User: The target is a nitroreductase family deazaflavin-dependent oxidoreductase from a Chloroflexota bacterium: MDEIGLSLAGDGRVALLTTSGSRTGQPRTTAVGFVEEPDGSILVAATDPEAAWARNLDADPACEVEIGGRRFEATADRLGSVDHARAVHELILRYGTPSEGLGRGPSFRLEPIGEND
The starting binder is an antibody Fv: VH: QVQLQESGPGLVKPSETLSLTCSISGVSINSRAWSWIRQSPGKGLEWIGYIVRKEVIRYNPSLKSRLTISVDTSKNQFSLKITSVTAADTAVYYCASRRVFGNFALEYWGQGTPVTVSS VL: EIVLTQSPATLSVSPGGRASLSCRASQSISNYLSWYQQKPGQAPRLVIYGASNRATDISPRFSGSRSGTDFNLTISRMQSGDFAVYFCQQDHGFSYTFGQGTKLEIK

Folding the sequences together gives this model.
């Protein structure tokens, strides 16, 4: 999974999301599917309601994102029900993931910090 | 050319505040992340903290309670304060710069300024 | 805290020779590792970023590689200016750490 996830991230097909561990404070990196908004923010969703990265973001919204060769710091905002439904819909369209898993886990908007090139 | 230069007193008495400034030229302070690093014989290279556009400030957890990093955009400078200094704070202090997008390596460094904590 | 352990502490190499320096991370840090060269009285200078990419104006005699949490810096055809202390540094997450350094000296 690490090797496959790294290859997909290098191709820009998934994002590498780094969060701060809710109990340890240590960084944890996970490959996640994403959709990029026109304003440069990133939508992500967990297929598992208990995903560690999602709990980490609830505890500390600071994160780092790498897509392809582009790495940046971001702040996460948990999506409300309307934006959640839209994010899940767009993720399913992009990846073909079964909707029931994504619909049951939380979703977030990741807002880049700093100027975008 | 991006250039960084540290300035401040070389001697600080124990229990007082160490205060340093990094002057930046060749780039807007808003376009990069800015770090403080120190180097001592006992601890080697030690990251102190970084700041991005006044919005994001990260401190080394072991020093956090004594640190303040701030930016003065009008002067294109950022600064470091360490309160309640002891001999353990004696080091050469560097300011350094990294990108906000792309790789996060410390690409540009100042020349370093030695600070001694001594009565 | 992510600990970077460099080995060896000191490496003696003849001019023209080849050096291989090791840095091991205590946990996965992706490719978020850089190598710096430091000569006496000078600030560190970036040599490698992203585990394997040479910084601007760095000779192709320098190369970096990664295998899991093990990282290596290789310097071929050693020249006088290459004898220095080398530090690895990780930038994974929100706090950075440096290795303790490897001193590369003339054999």
């Amino acid at each position: 999974m690490d090797e496959i996830g790294l290859s997909l991230a290098g191709d820009g097909r998934v994002a590498l999301l780094t969060t701060s561990g809710s109990r340890t404070g240590q960084p944890r990196t996970t490959a996640v599917g994403f959709v990029e908004e026109p304003d440069g923010s990133i939508l992500v969703a967990a297929t598992d309601p208990e995903a560690a990265w999602a709990r980490n973001l609830d505890a500390d919204p600071a994160c780092e994102v790498e897509i392809g060769g582009r790495r940046f710091e971001a702040t996460a905002d948990r999506l409300g029900s309307v934006d959640h439904a839209r994010a899940v819909h767009e993720l399913i369209l992009r990846y073909g993931t079964p909707s029931e898993g994504l619909g049951r886990g939380p979703s977030f908007r990741l807002e880049p910090i700093g100027e975008n090139d | 050319q991006v250039q960084l230069q540290e300035s401040g007193p070389g001697l600080v008495k124990p229990s007082e505040t160490l205060s340093l400034t990094c002057s930046i030229s060749g780039v807007s302070i808003n376009s990069r992340a800015w770090s403080w690093i120190r180097q001592s014989p006992g601890k080697g290279l030690e990251w102190i903290g970084y700041i991005v556009r006044k919005e994001v400030i990260r401190y080394n957890p072991s020093l956090k309670s004594r640190l303040t990093i701030s930016v003065d955009t009008s002067k294109n400078q950022f600064s470091l304060k360490i309160t309640s200094v002891t001999a353990a704070d004696t080091a050469v202090y560097y300011c350094a710069s990294r990108r906000v997008f792309g790789n996060f390596a410390l690409e540009y460094w100042g020349q370093g300024t030695p600070v001694t904590v001594s009565s | 805290e992510i600990v970077l352990t460099q080995s060896p502490a000191t490496l003696s190499v003849s001019p023209g020779g080849r050096a291989s320096l090791s840095c091991r991370a205590s946990q996965s840090i992706s490719n978020y590792l850089s190598w710096y060269q430091q000569k006496p009285g000078q600030a560190p200078r970036l040599v490698i970023y992203g585990a394997s990419n040479r910084a601007t104006d760095i000779s192709p005699r320098f190369s970096g590689s990664r295998s899991g949490t093990d990282f290596n810096l290789t310097i071929s055809r050693m020249q006088s200016g290459d004898f220095a202390v080398y530090f690895c540094q990780q930038d994974h997450g929100f706090s950075y750490t440096f290795g303790q350094g490897t001193k590369l000296e003339i054999k």
Where do they meet?

Expert: Mainly on the target's strands around E64, E66 and R70 to E73, and the loop around I113. H: and L: mark the antibody's heavy and light chains, each numbered sequentially, while target residues have no prefix. All structures and outcomes here are computed, with no experiment behind them.

User: The starting design is our reference. The first trial changes Y to V at position H:50 and F to L at position H:104. H:Y50 hydrogen-bonds to E73, and H:F104 lies against E64, R71, F72 and E73. What happens?

Expert: Predicted binding is far weaker, and the antibody cannot be placed reliably. Two rings and a hydroxyl disappear together, so neither mutation can be singled out.

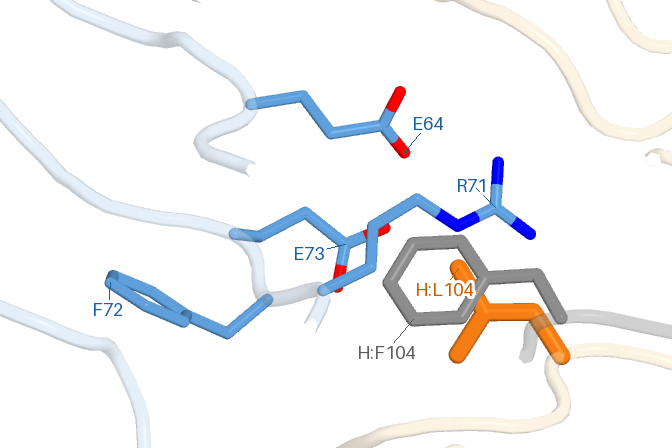
F to L at position H:104 near E64, R71, F72 and E73, with the old side chain gray, the new one orange and target residues blue. These views use one predicted model apiece and draw its polar contacts as dashes; the description keeps to bonds found in a majority of the models.

User: What about R to W at position H:58, where the arginine only grazes A62?

Expert: It ranks far lower, with no dependable pose. That faint contact doesn't explain it, though the lost charge or bulky ring might.

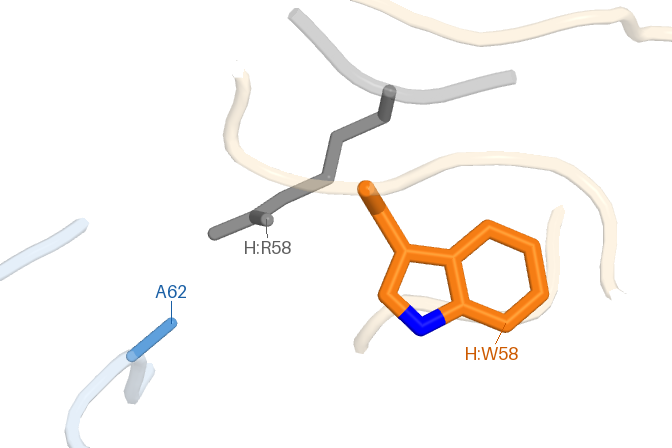
R to W at position H:58, beside A62.

User: Next come Y to E at position L:32 and F to L at position L:94. L:Y32 hydrogen-bonds to E66 and touches R71; L:F94 covers T19, S20 and A62 to E64.

Expert: Predicted affinity falls sharply, leaving no trustworthy arrangement. Glutamate may repel E66, and leucine offers less flat surface, but their effects can't be separated.

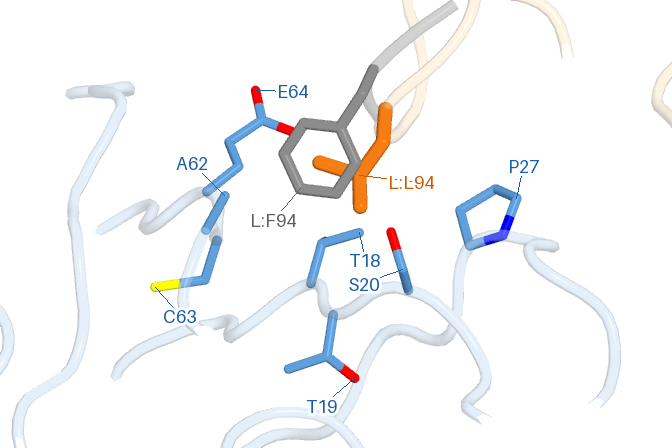
F to L at position L:94, with T19, S20 and A62 to E64.

User: Suppose we change Y to F at position H:50, the E73 partner, and F to Y at position H:104, beside E64 and R71 to E73?

Expert: The design is predicted to bind worse, and its placement is uncertain. Both rings survive, so hydroxyls probably matter: the one removed, the one added, or both.

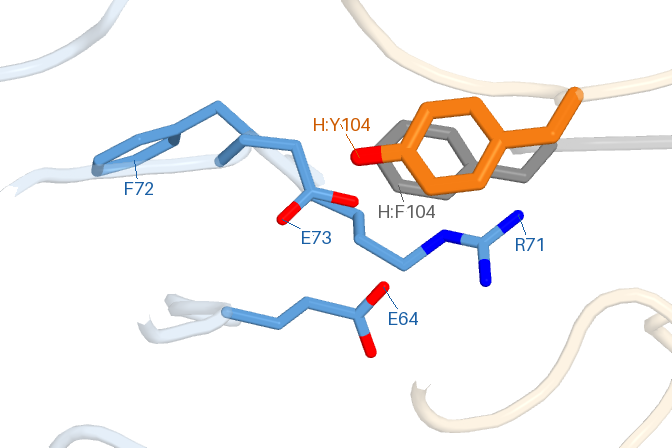
F to Y at position H:104, among E64 and R71 to E73.

User: And F to Y at position H:104 together with R to Y at position H:98, whose arginine forms a salt bridge with E73?

Expert: The modelled interaction gets much weaker, without a convincing pose. Tyrosine cannot replace that charge pairing, though the H:104 mutation may contribute too.

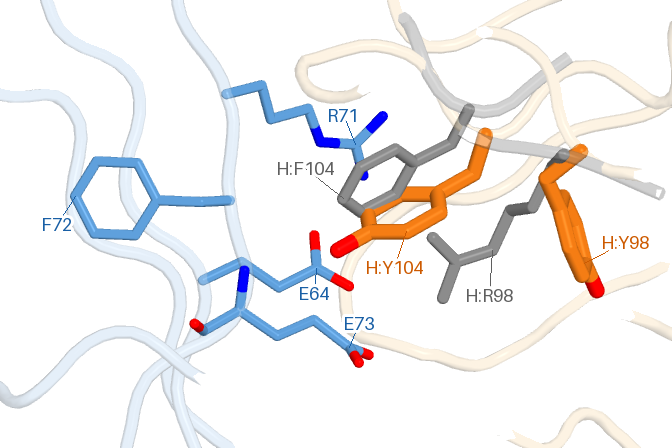
F to Y at position H:104 and R to Y at position H:98, overlaid on the earlier pose near E64 and R71 to E73.

User: H:F101 touches R70, F72, P112, E115 and N116. How does F to Y at position H:101 fare?

Expert: It ranks about level, so the reference stays. Tyrosine still meets R70, F72 and N116, suggesting the P112 and E115 contacts add little.

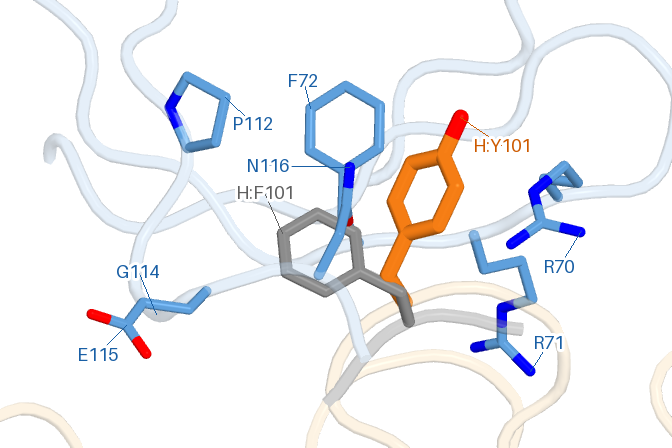
F to Y at position H:101, with R70, F72, P112, E115 and N116.

User: What of F to N at position L:94, the ring over T19, S20 and A62 to E64?

Expert: Predicted binding is much weaker, and no reliable complex emerges. This mutation stands alone, so the patch probably needs a broad, nonpolar side chain.

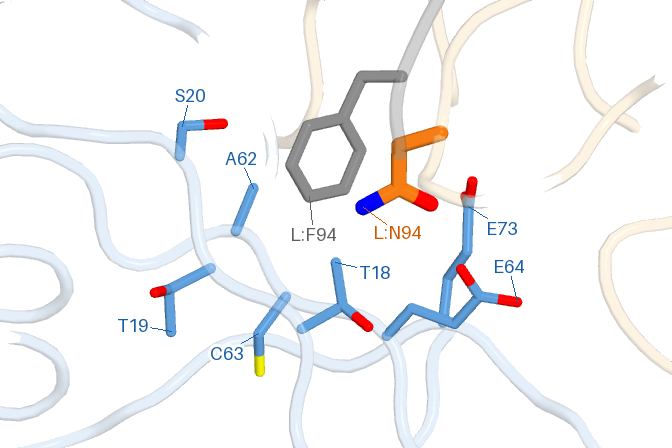
F to N at position L:94, near T19, S20 and A62 to E64.

User: H:V56 rests against I113. What does V to T at position H:56 do?

Expert: Predicted affinity rises, and this becomes the reference. Threonine, shaped like valine, keeps the I113 contact. Elsewhere, the L:G93 backbone gains a hydrogen bond to E64, and L:F94 trades S20 for E73. The antibody may sit slightly differently, though the contacts don't show why a hydroxyl would cause that.

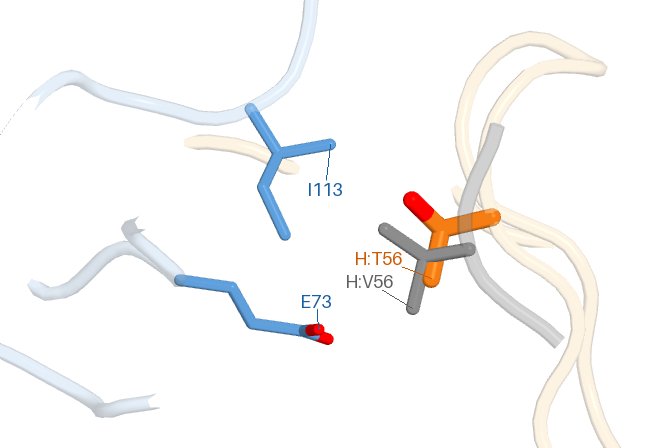
V to T at position H:56, with E73 and I113.

User: With H:T56 in place, how about R to K at position H:53, which now just brushes G114 and E115?

Expert: Predicted binding is essentially unchanged, and the reference stands. Lysine brushes the same residues, while H:F101 loses R70. Either basic side chain seems adequate at this edge.

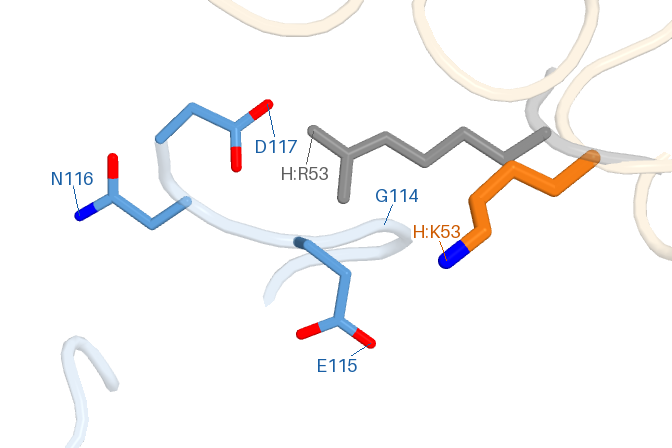
R to K at position H:53, beside G114 and E115.

User: And G to D at position L:93, whose backbone bonds to E64?

Expert: It is predicted to bind far worse, with no settled placement. Aspartate plausibly crowds this spot and puts negative charge beside E64.

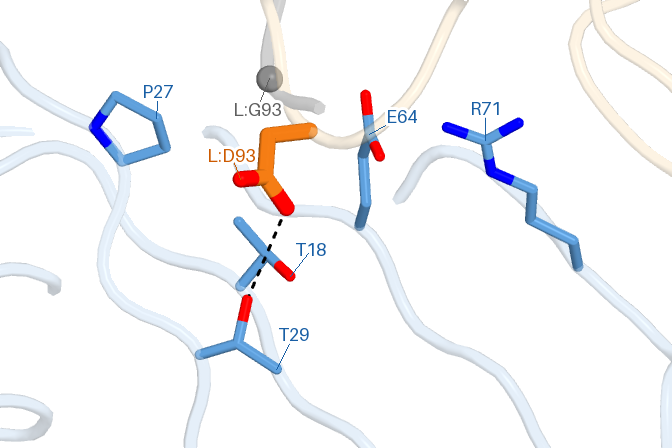
G to D at position L:93, with T29, E64 and R71.

User: H:G102 makes a backbone-to-backbone hydrogen bond with R71. What follows from G to A at position H:102?

Expert: The design ranks much lower. That bond survives, but L:G93 loses its bond to E64 and L:F94 leaves E73. Even a methyl group may strain the loop or nudge the antibody out of position.

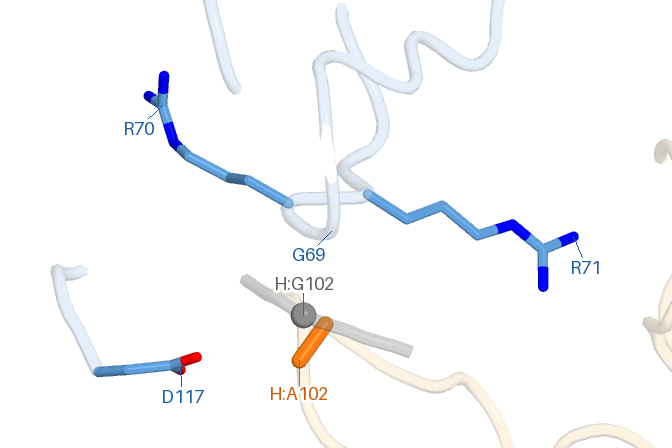
G to A at position H:102, near G69, R70 and R71.

User: What if R to K at position H:53 joins F to Y at position H:101? The arginine skims G114 and E115, and the ring now touches R70, F72 and P112.

Expert: The modelled interaction holds roughly steady, so neither is kept. Lysine skims G114, while tyrosine hydrogen-bonds to R70 and touches F72 and N116. An added bond need not bring a net gain.

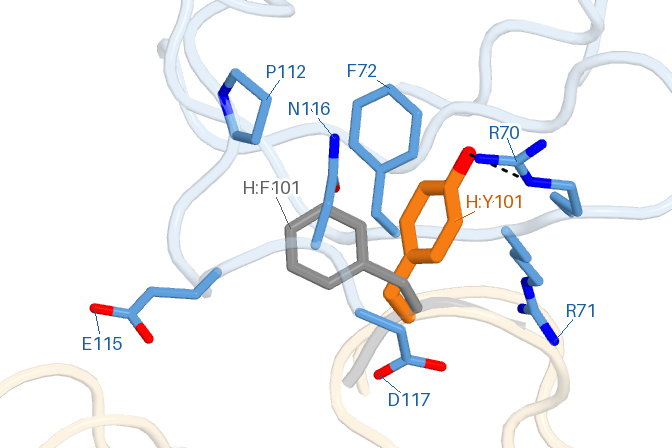
F to Y at position H:101, with R70, F72, P112 and N116.

User: Now take R to K at position H:53, by G114 and E115, with R to K at position H:58. In this reference, H:R58 forms a salt bridge with E73.

Expert: Predicted affinity falls. H:K58 pairs with D60 instead, H:K53 takes over I113 from H:T56, L:H92 loses P27, and L:F94 moves from E73 toward T18 and T19. Since H:K53 alone was neutral, H:K58 is the likelier cause. Arginine's broader charged tip may hold E73 better.

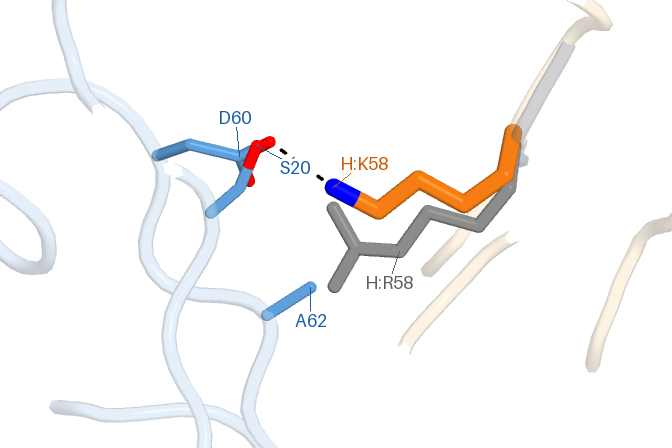
R to K at position H:58 near S20, D60 and A62, with the old binder overlaid on the new pose.

User: How about R to E at position H:99 and F to S at position H:101? H:R99 has no lasting target contact, while H:F101 meets R70, F72 and P112.

Expert: Predicted binding is stronger, and both mutations enter the reference. H:S101 hydrogen-bonds to R70, H:R53 bonds to the G114 backbone, and H:F104 picks up contact with E64. H:E99 makes no persistent contact. A smaller side chain or altered charge might help the loop settle, but neither mutation is tested alone.

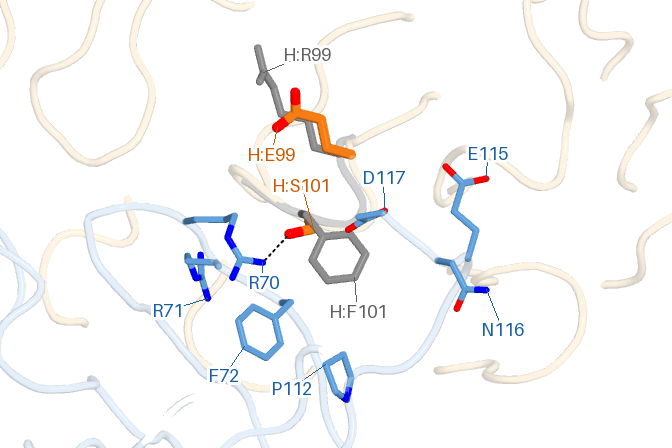
F to S at position H:101 and R to E at position H:99, with R70, F72 and P112.

User: From there, what about F to L at position H:104 alone, replacing the ring against E64, R71, F72 and E73?

Expert: The modelled interaction gets weaker, so phenylalanine stays. Leucine reaches only R71, and L:G93 loses its bond to E64. The flat ring probably spans these neighboring strands better.

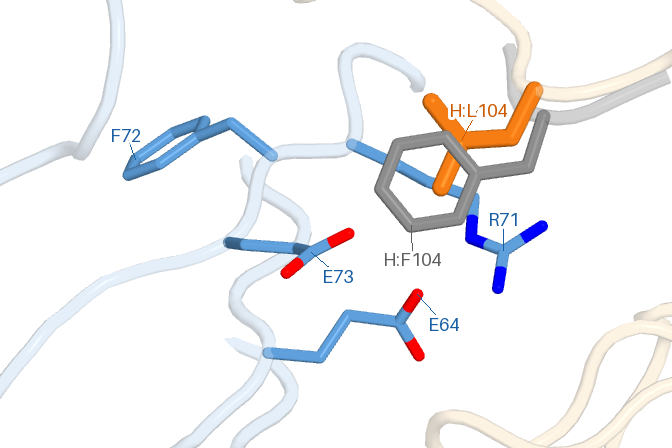
F to L at position H:104, facing E64 and R71 to E73.

User: Which design is best overall?

Expert: The one carrying H:T56, H:E99 and H:S101: VH: QVQLQESGPGLVKPSETLSLTCSISGVSINSRAWSWIRQSPGKGLEWIGYIVRKETIRYNPSLKSRLTISVDTSKNQFSLKITSVTAADTAVYYCASREVSGNFALEYWGQGTPVTVSS VL: EIVLTQSPATLSVSPGGRASLSCRASQSISNYLSWYQQKPGQAPRLVIYGASNRATDISPRFSGSRSGTDFNLTISRMQSGDFAVYFCQQDHGFSYTFGQGTKLEIK
It ranks far higher than the start, and its predicted interface is moderately confident.

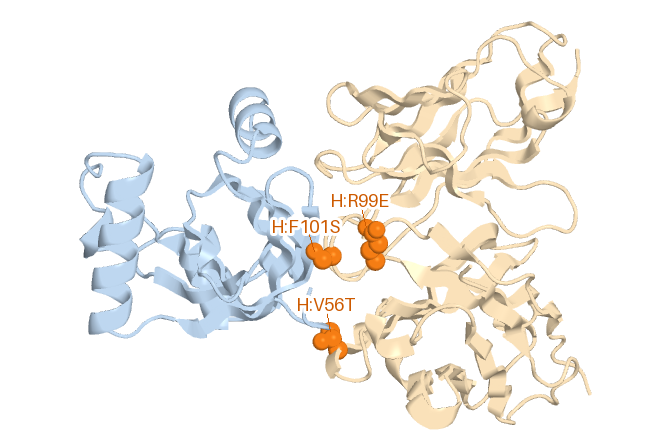
The final complex, with the target pale blue, the binder pale orange and side chains that differ from the start as orange spheres.

User: What does this target want from a binder?

Expert: The predictions favor a close fit over E64 and R71 to E73, with phenylalanines at H:104 and L:94 and glycines at H:102 and L:93, where the backbone makes hydrogen bonds. They favor surrounding E73 with H:R58, H:R98 and the H:Y50 hydroxyl, and meeting E66 with L:Y32, although the last three change only in paired mutations. L:D91 pairs with R71 and L:H92 bonds to T29, both untested.

The edges allow more variety: threonine at H:56 beside I113, arginine or lysine at H:53, and either an aromatic ring at H:101 or, preferably, serine there together with H:E99. The predictions argue against shrinking the central rings, adding side chains at those glycines, placing acids beside E64 or E66, and replacing the arginines around E73.